Minibinder variants against a CBS domain-containing protein

The target is a CBS domain-containing protein from Methanomicrobia.

Target sequence: MKVKDLPIFDEFIRVHGETTVTEAAKRMVDDGVMDVIVVDAENRILGVVTLFTILEKVLAQGLDPSKVRCQEIVSANFATITKDSDVSQGITKYMAIQLSEGSDIPGLVVVEGKKLIGLLSVGDMLAAVAPRKQYKFSMV

Starting binder: GRPPTIDEMLADPVLHERLANALGAIAAARVPYHRAALDPRTGGTPSELRERLRRDNKAIAQRGFQ

Backbone model:
Amino acid sequence: MKVKDLPIFDEFIRVHGETTVTEAAKRMVDDGVMDVIVVDAENRILGVVTLFTILEKVLAQGLDPSKVRCQEIVSANFATITKDSDVSQGITKYMAIQLSEGSDIPGLVVVEGKKLIGLLSVGDMLAAVAPRKQYKFSMV
Amino acid sequence: GRPPTIDEMLADPVLHERLANALGAIAAARVPYHRAALDPRTGGTPSELRERLRRDNKAIAQRGFQ
């Protein structure tokens, strides 16, 4: 089973680097997500913005989120995989990251070169391992 | 020996179930910490909450390979 065979186009939000933090936060609330992937005009990944990123780099600094653009606060705390990789390779990489660091990441960002293709979420990995165990994750 | 590979875990029914449980537990672990970060009355700074989540994720992953 290849990464590209899973629903990697679901369960994530992409914003342009010029998107304000206020706008990104509103989309996170509206769509019930805790992470957004930030891209440039050519769909190249600039980084990730999370609730922790916004709290630490904007709100705790006393900055106005309507005047801060996402590209100014991106985190490099994400890991990648290609669409042609086996899903077991994705699970291996994800679990290795958790064993070593325990990083708060939603999955592996699926890329082709530097361009965003999608997200191999933990839900996708779980569904591939245990199809009958449906995990419904609700933030609302 | 060495810890099993993911392919070896998927082939063994007991290890397969432990892998599925670990993935599910990690996916669930982030929810209460993100909710706590939005409410300053829950104790701990965002940085402290993130570090506690990291420790929980590592512990869950370690149990999956034991």
């Amino acid at each position: 089973m290849k990464v590209k065979d899973l629903p990697i186009f679901d369960e994530f939000i992409r914003v342009h680097g010029e998107t304000t933090v206020t706008e990104a936060a509103k989309r996170m609330v509206d769509d019930g997500v805790m992470d957004v992937i930030v891209v440039d005009a050519e769909n190249r990944i600039l980084g990730v913005v999370t609730l922790f990123t916004i709290l630490e780099k904007v709100l705790a600094q006393g900055l106005d989120p309507s005047k801060v653009r996402c590209q100014e606060i991106v985190s490099a705390n994400f890991a990648t995989i290609t669409k042609d990789s086996d899903v077991s390779q994705g699970i291996t990489k994800y679990m290795a990251i958790q064993l070593s660091e325990g990083s708060d990441i939603p999955g592996l960002v699926v890329v082709e070169g530097k361009k965003l293709i999608g997200l191999l979420s933990v839900g996708d990995m779980l569904a591939a391992v245990a199809p009958r165990k449906q995990y419904k994750f609700s933030m609302v | 020996g060495r810890p099993p590979t993911i392919d070896e875990m998927l082939a063994d029914p007991v290890l397969h179930e432990r892998l599925a449980n670990a993935l599910g537990a990690i996916a669930a672990a982030r929810v209460p910490y993100h909710r706590a970060a939005l409410d300053p009355r829950t104790g701990g700074t965002p940085s402290e909450l993130r570090e506690r989540l990291r420790r929980d994720n590592k512990a869950i992953a370690q149990r999956g390979f034991q």

All structures and binding outcomes here are predicted by computation, not measured.

Within the binder, the His16Arg change increases predicted affinity for the target. The histidine, in helix 2, rests against target Val129 and hydrogen-bonds to its backbone. Arginine keeps both contacts and also bonds to the backbone of target Ala128, probably because its longer side chain brings more hydrogen-bond donors to the end of that helix. This variant becomes the baseline.

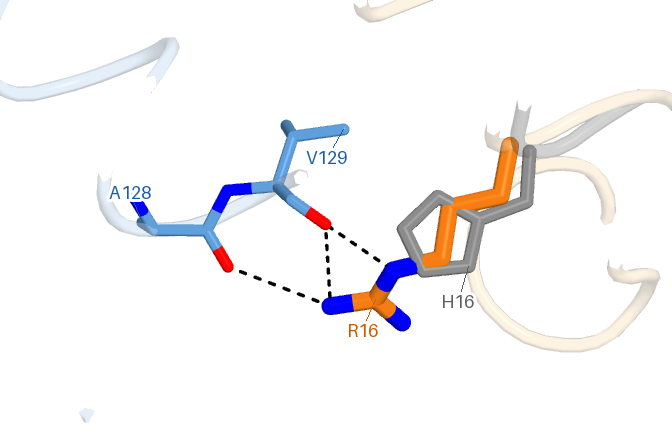
His16Arg beside target Ala128 and Val129, with the old side chain gray, the new one orange and target residues blue. Throughout, dashed lines are the polar contacts of just the one model drawn; a bond that most other predictions lack is treated as absent in the text.

In terms of predicted binding, Ser47Tyr with Arg54Ile is a step backward from the baseline. In helix 3, tyrosine reaches target Phe52, where serine only grazed Glu56. Isoleucine lies along the target's Gly102 to Asp104 loop but cannot make arginine's hydrogen bond to the Glu101 backbone. A hydrophobic side chain may suit this polar loop poorly, though either change could be responsible. Neither is kept.

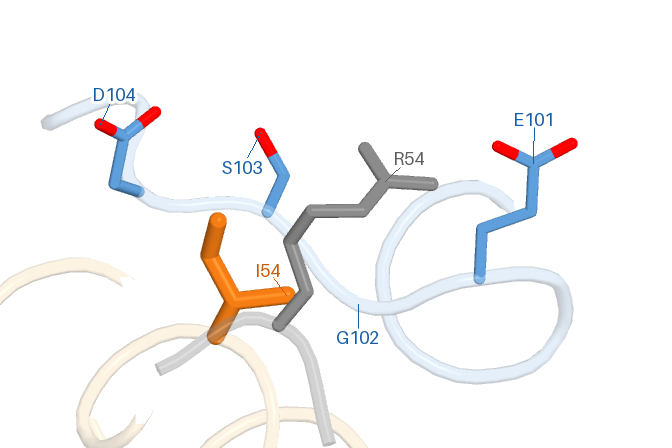
Arg54Ile with target Glu101, Gly102, Ser103 and Asp104.

Computed against the baseline, Ile26Ala with Arg54Gly is strongly negative for binding. Binder Ile26 spans target Tyr94, Met95 and Gln98, while alanine reaches only Tyr94. Glycine gives up the bond to target Glu101 and may also loosen helix 3. Both losses plausibly contribute, and the baseline stands.

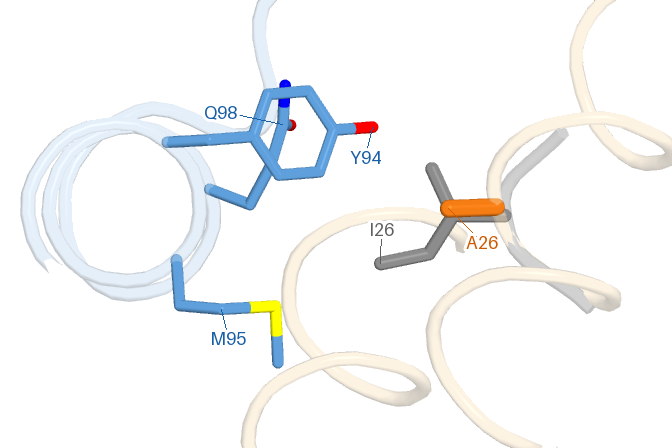
Ile26Ala with target Tyr94, Met95 and Gln98.

Arg54Glu with Gly64Leu: a better predicted binder. Glutamate stays against target Gly102 but loses the contacts with Glu101, while leucine, near the end of helix 3, just brushes target Met95. These contacts do not explain the gain, although replacing glycine may steady the helix. Both changes enter the baseline.

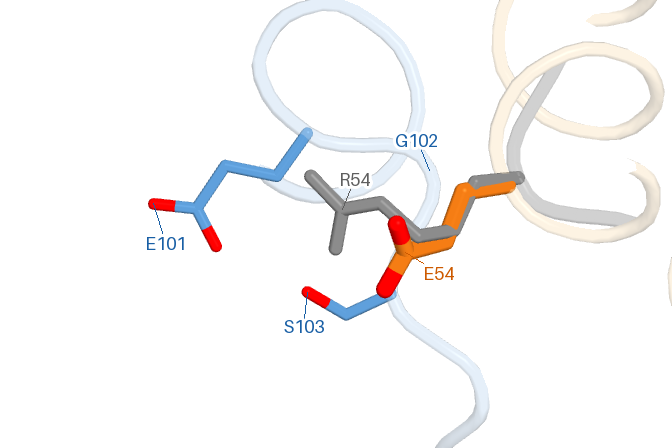
Arg54Glu with target Glu101, Gly102 and Ser103.

Within the binder, Asp7Thr and Leu23Asn together sharply decrease predicted affinity. In the baseline, Asp7 hydrogen-bonds to target Ser88, and Leu23 sits among target Tyr94, Val122, Met125 and Leu126. The variant cannot be placed reliably, so its contacts are unknown. A polar amide in that hydrophobic patch is a likely liability, and the pair is dropped.

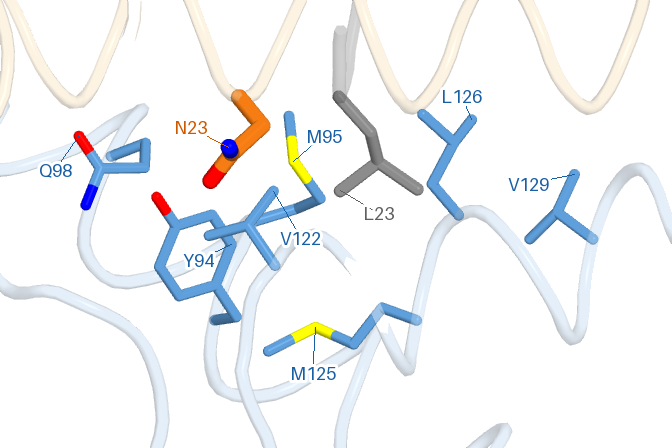
Leu23Asn laid onto the earlier design's pose, with target Tyr94, Val122, Met125 and Leu126.

For modelled binding, Arg16Thr with Leu23Phe is a setback. Threonine still touches target Val129 but loses the backbone bonds to it and Ala128. Phenylalanine keeps leucine's partners and adds target Ile91 and Met95, while binder Ala27 loses target Val122. The ring may crowd the patch, or its extra contact may fail to repay the lost bonds. The baseline stays.

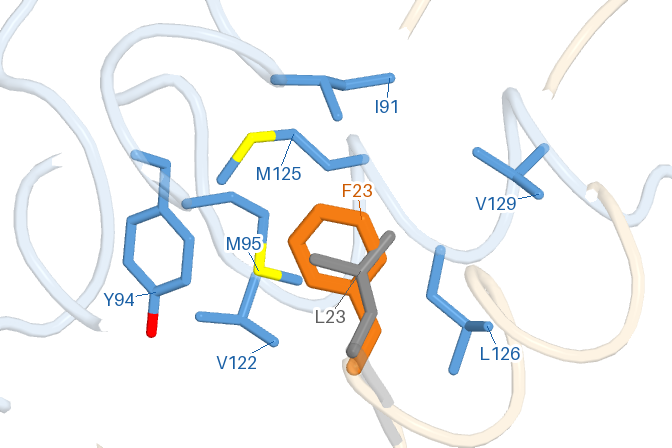
Leu23Phe among target Ile91, Tyr94, Met95, Val122, Met125 and Leu126.

The computed outcome of Leu19Met with Phe65Ile is strongly negative for binding. Methionine keeps target Val129 but loses Ile91, and isoleucine keeps target Leu99 but loses Met95. Each change thus uncovers a hydrophobic residue on the same target helix, a plausible reason for the large drop. Both are discarded.

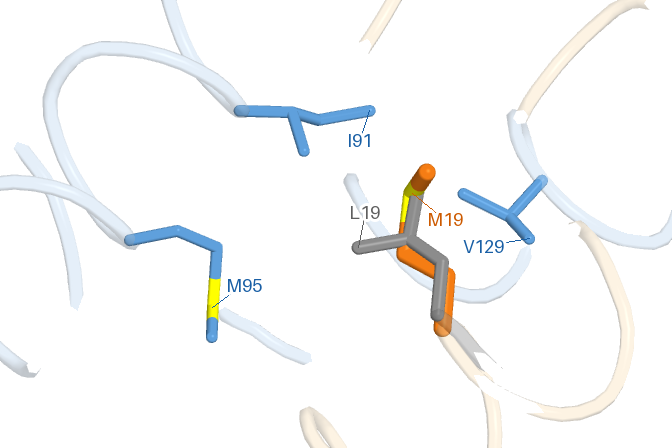
Leu19Met with target Ile91, Met95 and Val129.

Ala27Leu with Tyr33Asp: a far worse predicted binder. Alanine fits against target Val122, whereas the larger leucine only skims Val122, Gly123 and Leu126, suggesting that it cannot settle there. Aspartate loses tyrosine's faint contact with target Phe52 and adds negative charge near an acidic part of the target. Neither change is carried forward.

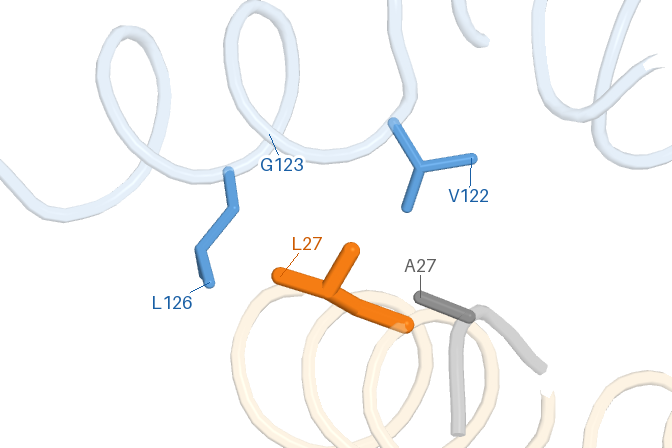
Ala27Leu with target Val122, Gly123 and Leu126.

Within the binder, Gly24Met and Leu53Tyr leave predicted affinity about the same. Methionine makes fuller contact with target Leu126, and tyrosine lies against target Asp104 as leucine did. The added bulk brings no evident net benefit, so the baseline is retained.

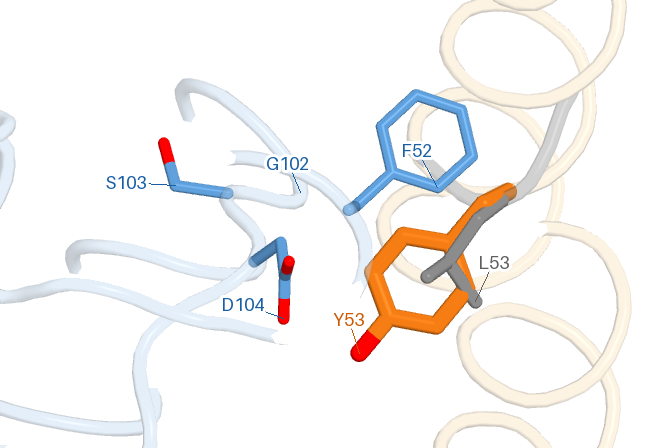
Leu53Tyr with target Phe52, Gly102, Ser103 and Asp104.

In terms of predicted binding, Asp7Glu with His34Ala is neither a gain nor a loss. Glutamate preserves the hydrogen bond to target Ser88 and also rests against it. Alanine keeps target Met34 but gives up Leu51, Phe52 and a hydrogen bond to Asp104. The histidine may matter less than its contacts suggest, unless glutamate compensates. The pair is not adopted.

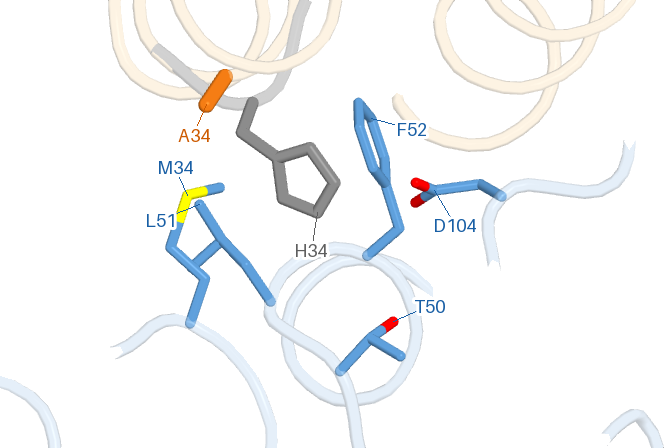
His34Ala with target Met34, Leu51, Phe52 and Asp104.

Computed against the baseline, His34Tyr with Asn57Glu is negative for binding. Tyrosine keeps histidine's hydrophobic partners but not its bond to target Asp104. Glutamate loses asparagine's bonds to target Gln98 and the Gly102 backbone, and binder Arg30 loses its salt bridge to Asp104. Since removing the histidine was tolerated before, suspicion falls on the new acid beside an acidic loop, though tyrosine's bulk may contribute. The baseline holds.

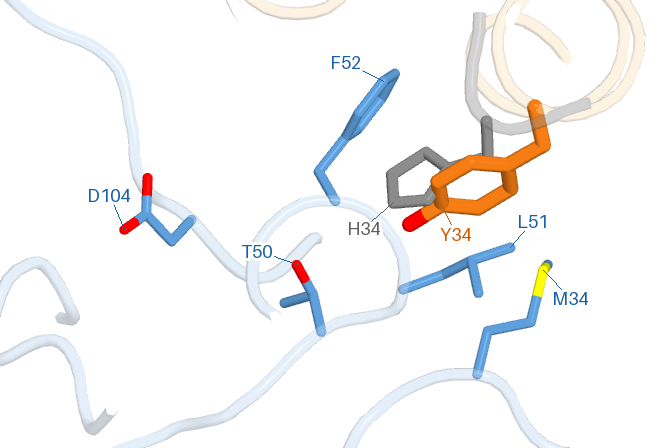
His34Tyr with target Met34, Leu51, Phe52 and Asp104.

Lys58Tyr with Phe65Met: a much weaker binder in the prediction. Lysine lies along target Ser100 and Glu101, where its charge is probably welcome, while tyrosine contacts Leu99 instead. Methionine, like the earlier isoleucine at 65, keeps target Leu99 but loses Met95, suggesting that the phenyl ring is what bridges them. Both changes are set aside.

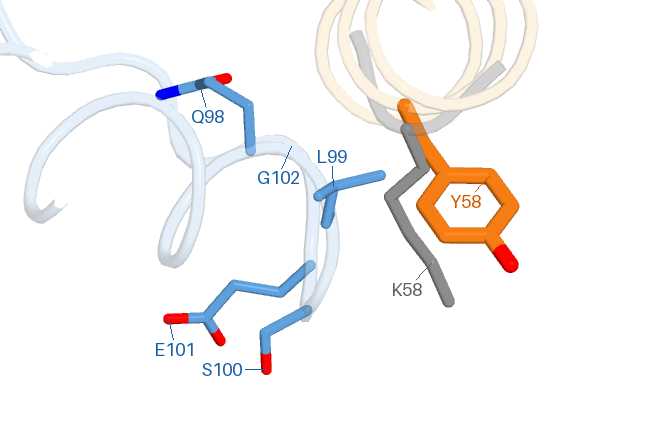
Lys58Tyr with target Gln98 through Gly102.

Within the binder, Ile6Arg and Glu54Arg greatly decrease expected affinity. Ile6, in helix 1, covers target Ser88, Ile91 and Thr92. Arginine there leaves the latter two for Gln89 and a salt bridge with Asp86, while binder Asp7, Leu10 and Arg16 also lose contacts. Position 54 still touches target Gly102, so disruption around helix 1 is the likelier cause. The variant is dropped.

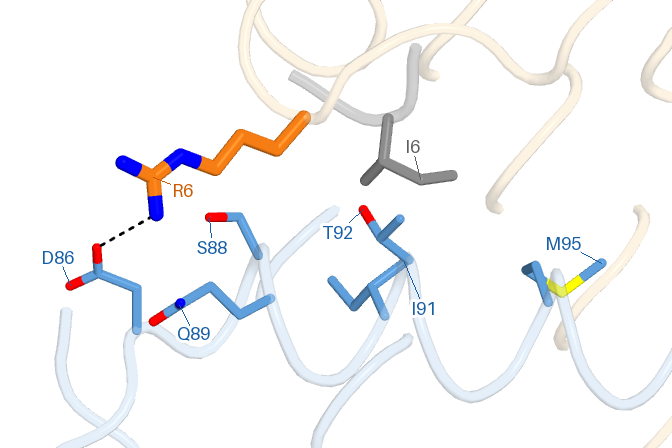
Ile6Arg with target Asp86, Ser88, Gln89, Ile91 and Thr92.

In terms of predicted binding, Ala37Glu with Gln62Leu is a large step backward. In the baseline, Ala37 sits against target Phe52 and Gln62 against target Leu99. No trustworthy bound arrangement emerges for the variant. Forcing a carboxylate against an aromatic ring could be costly, but the two changes cannot be separated, and neither is kept.

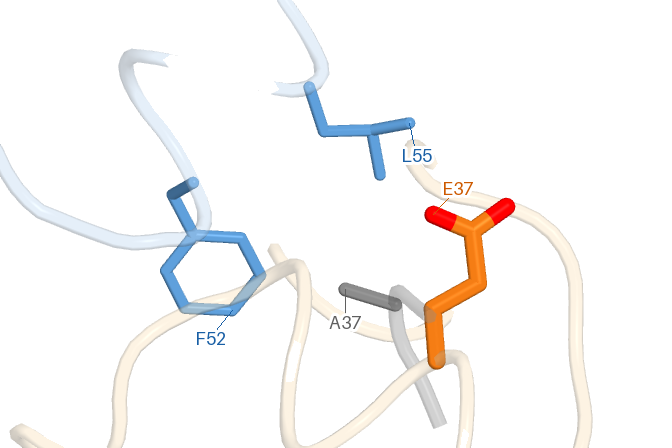
Ala37Glu laid onto the earlier design's pose, with target Phe52 and Leu55.

The computed outcome of Arg30Ile alone is negative for binding. This helix 2 arginine touches target Met34 and forms salt bridges with Asp35 and Asp104. Isoleucine only grazes target Tyr94, Asp104 and Ile105, and binder His34 loses target Leu51 and Phe52. The acidic site appears to favor a long, positive side chain, and Arg30 stays.

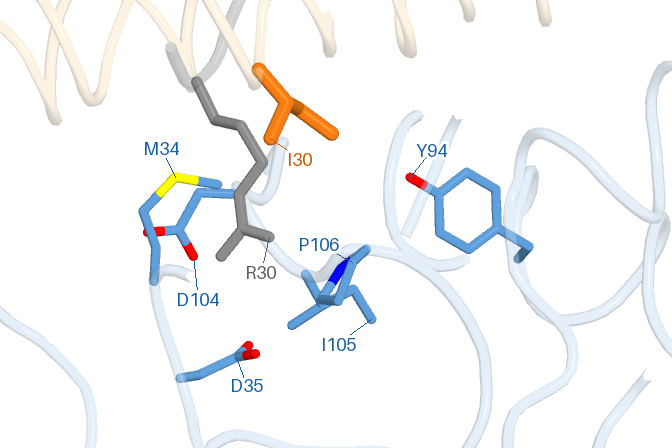
Arg30Ile with target Met34, Asp35, Tyr94, Asp104 and Ile105.

Leu10Met with Arg30Lys: essentially no change in predicted binding. Methionine, in helix 1, keeps target Val129 and adds Ser88. Lysine retains the salt bridge to target Asp104 but loses Asp35 and Met34. Positive charge may be the main need at position 30, although methionine could mask a cost. The baseline is unchanged.

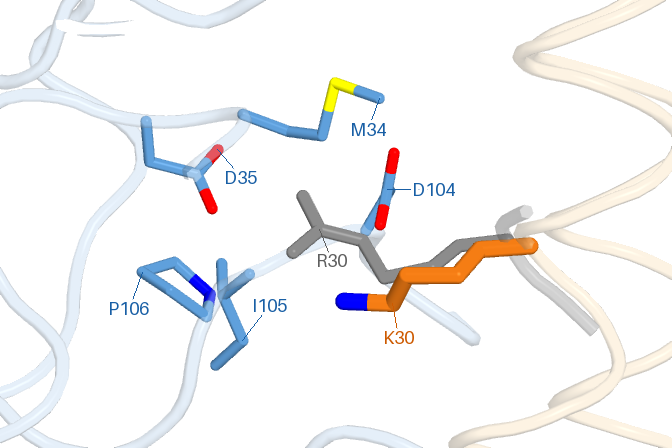
Arg30Lys with target Met34, Asp35 and Asp104.

Within the binder, Leu23Trp and Ile26Gly steeply decrease modelled affinity. The original helix 2 residues together cover the hydrophobic surface around target Tyr94, Met95, Val122 and Leu126, and the variant has no dependable placement. Tryptophan may be too large, while glycine removes a packing side chain and may weaken the helix. Both are rejected.

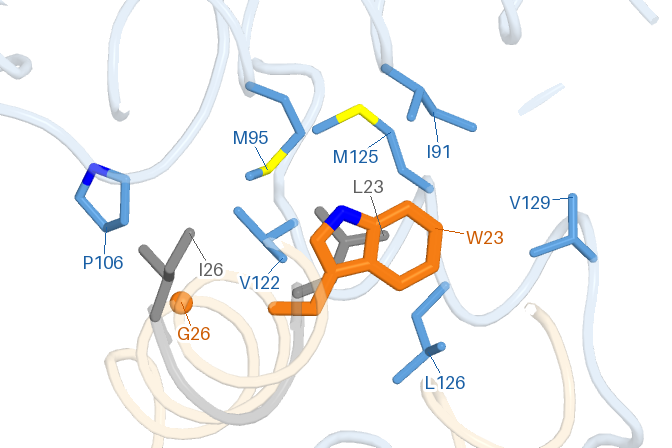
Leu23Trp and Ile26Gly with target Ile91, Met95, Val122, Met125 and Leu126.

In terms of predicted binding, Pro32His with Glu54Arg is an improvement over the baseline. Neither residue at 32 makes steady target contact, but removing proline may let helix 2 form more regularly. The restored Arg54 touches target Ser103 as well as Gly102. Binder Arg30 gains a bond to the target's Asp104 backbone and contact with Pro106, though contacts with target Met34, Tyr94 and Gln98 thin out. Neither change can be credited alone, and both are kept.

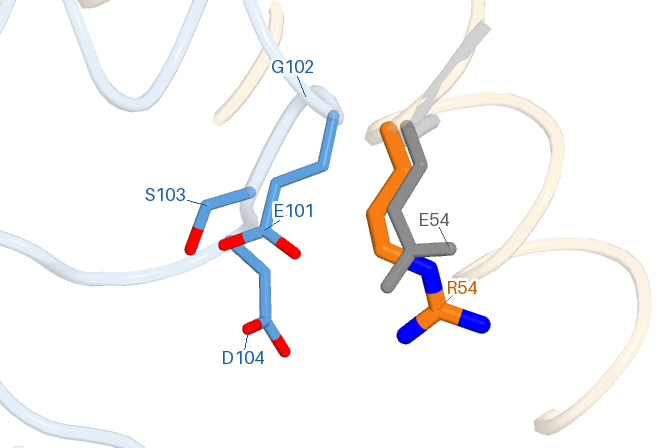
Glu54Arg with target Glu101, Gly102, Ser103 and Asp104.

This last variant is the best overall, with a confidently modelled interface and far better predicted binding than the start. It carries His16Arg, Pro32His and Gly64Leu, with position 54 back at its original arginine.

Final binder: GRPPTIDEMLADPVLRERLANALGAIAAARVHYHRAALDPRTGGTPSELRERLRRDNKAIAQRLFQ

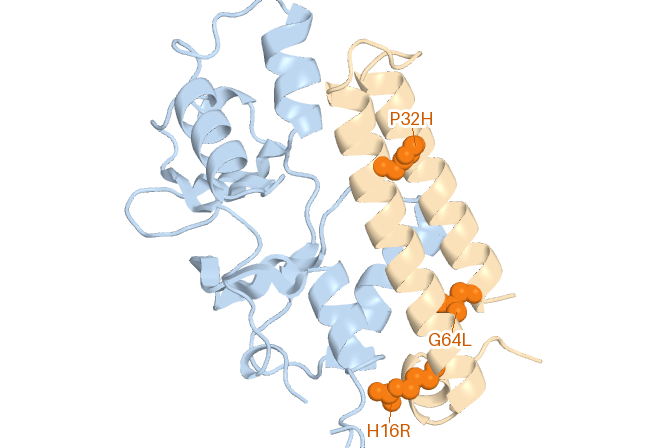
The final complex, with the target pale blue, the binder pale orange and side chains that differ from the start as orange spheres.

The predictions favor a binder that covers the target's hydrophobic helices, around Ile91 to Leu99 and Val122 to Val129, with well-fitted nonpolar side chains. These are aliphatic residues at binder positions 6, 19, 23 and 26, phenylalanine at 65 and a small residue at 27, with another small one at 37 facing target Phe52. Most of these preferences are inferred from paired changes. The directly isolated ones are polar: arginine at 16 for the target backbone at Ala128 and Val129, and arginine at 30 for target Asp35 and Asp104, where lysine may also serve.

Along the target's Ser100 to Asp104 stretch, the predictions lean toward binder Asn57 and Lys58, leave the preference at 54 unsettled, and appear tolerant at 53. Replacing helical proline or glycine at the margins of the interface may help. They argue against polar or charged groups on the hydrophobic patches, trimming or greatly enlarging the side chains that fit there, and giving up the positive charge at binder position 30.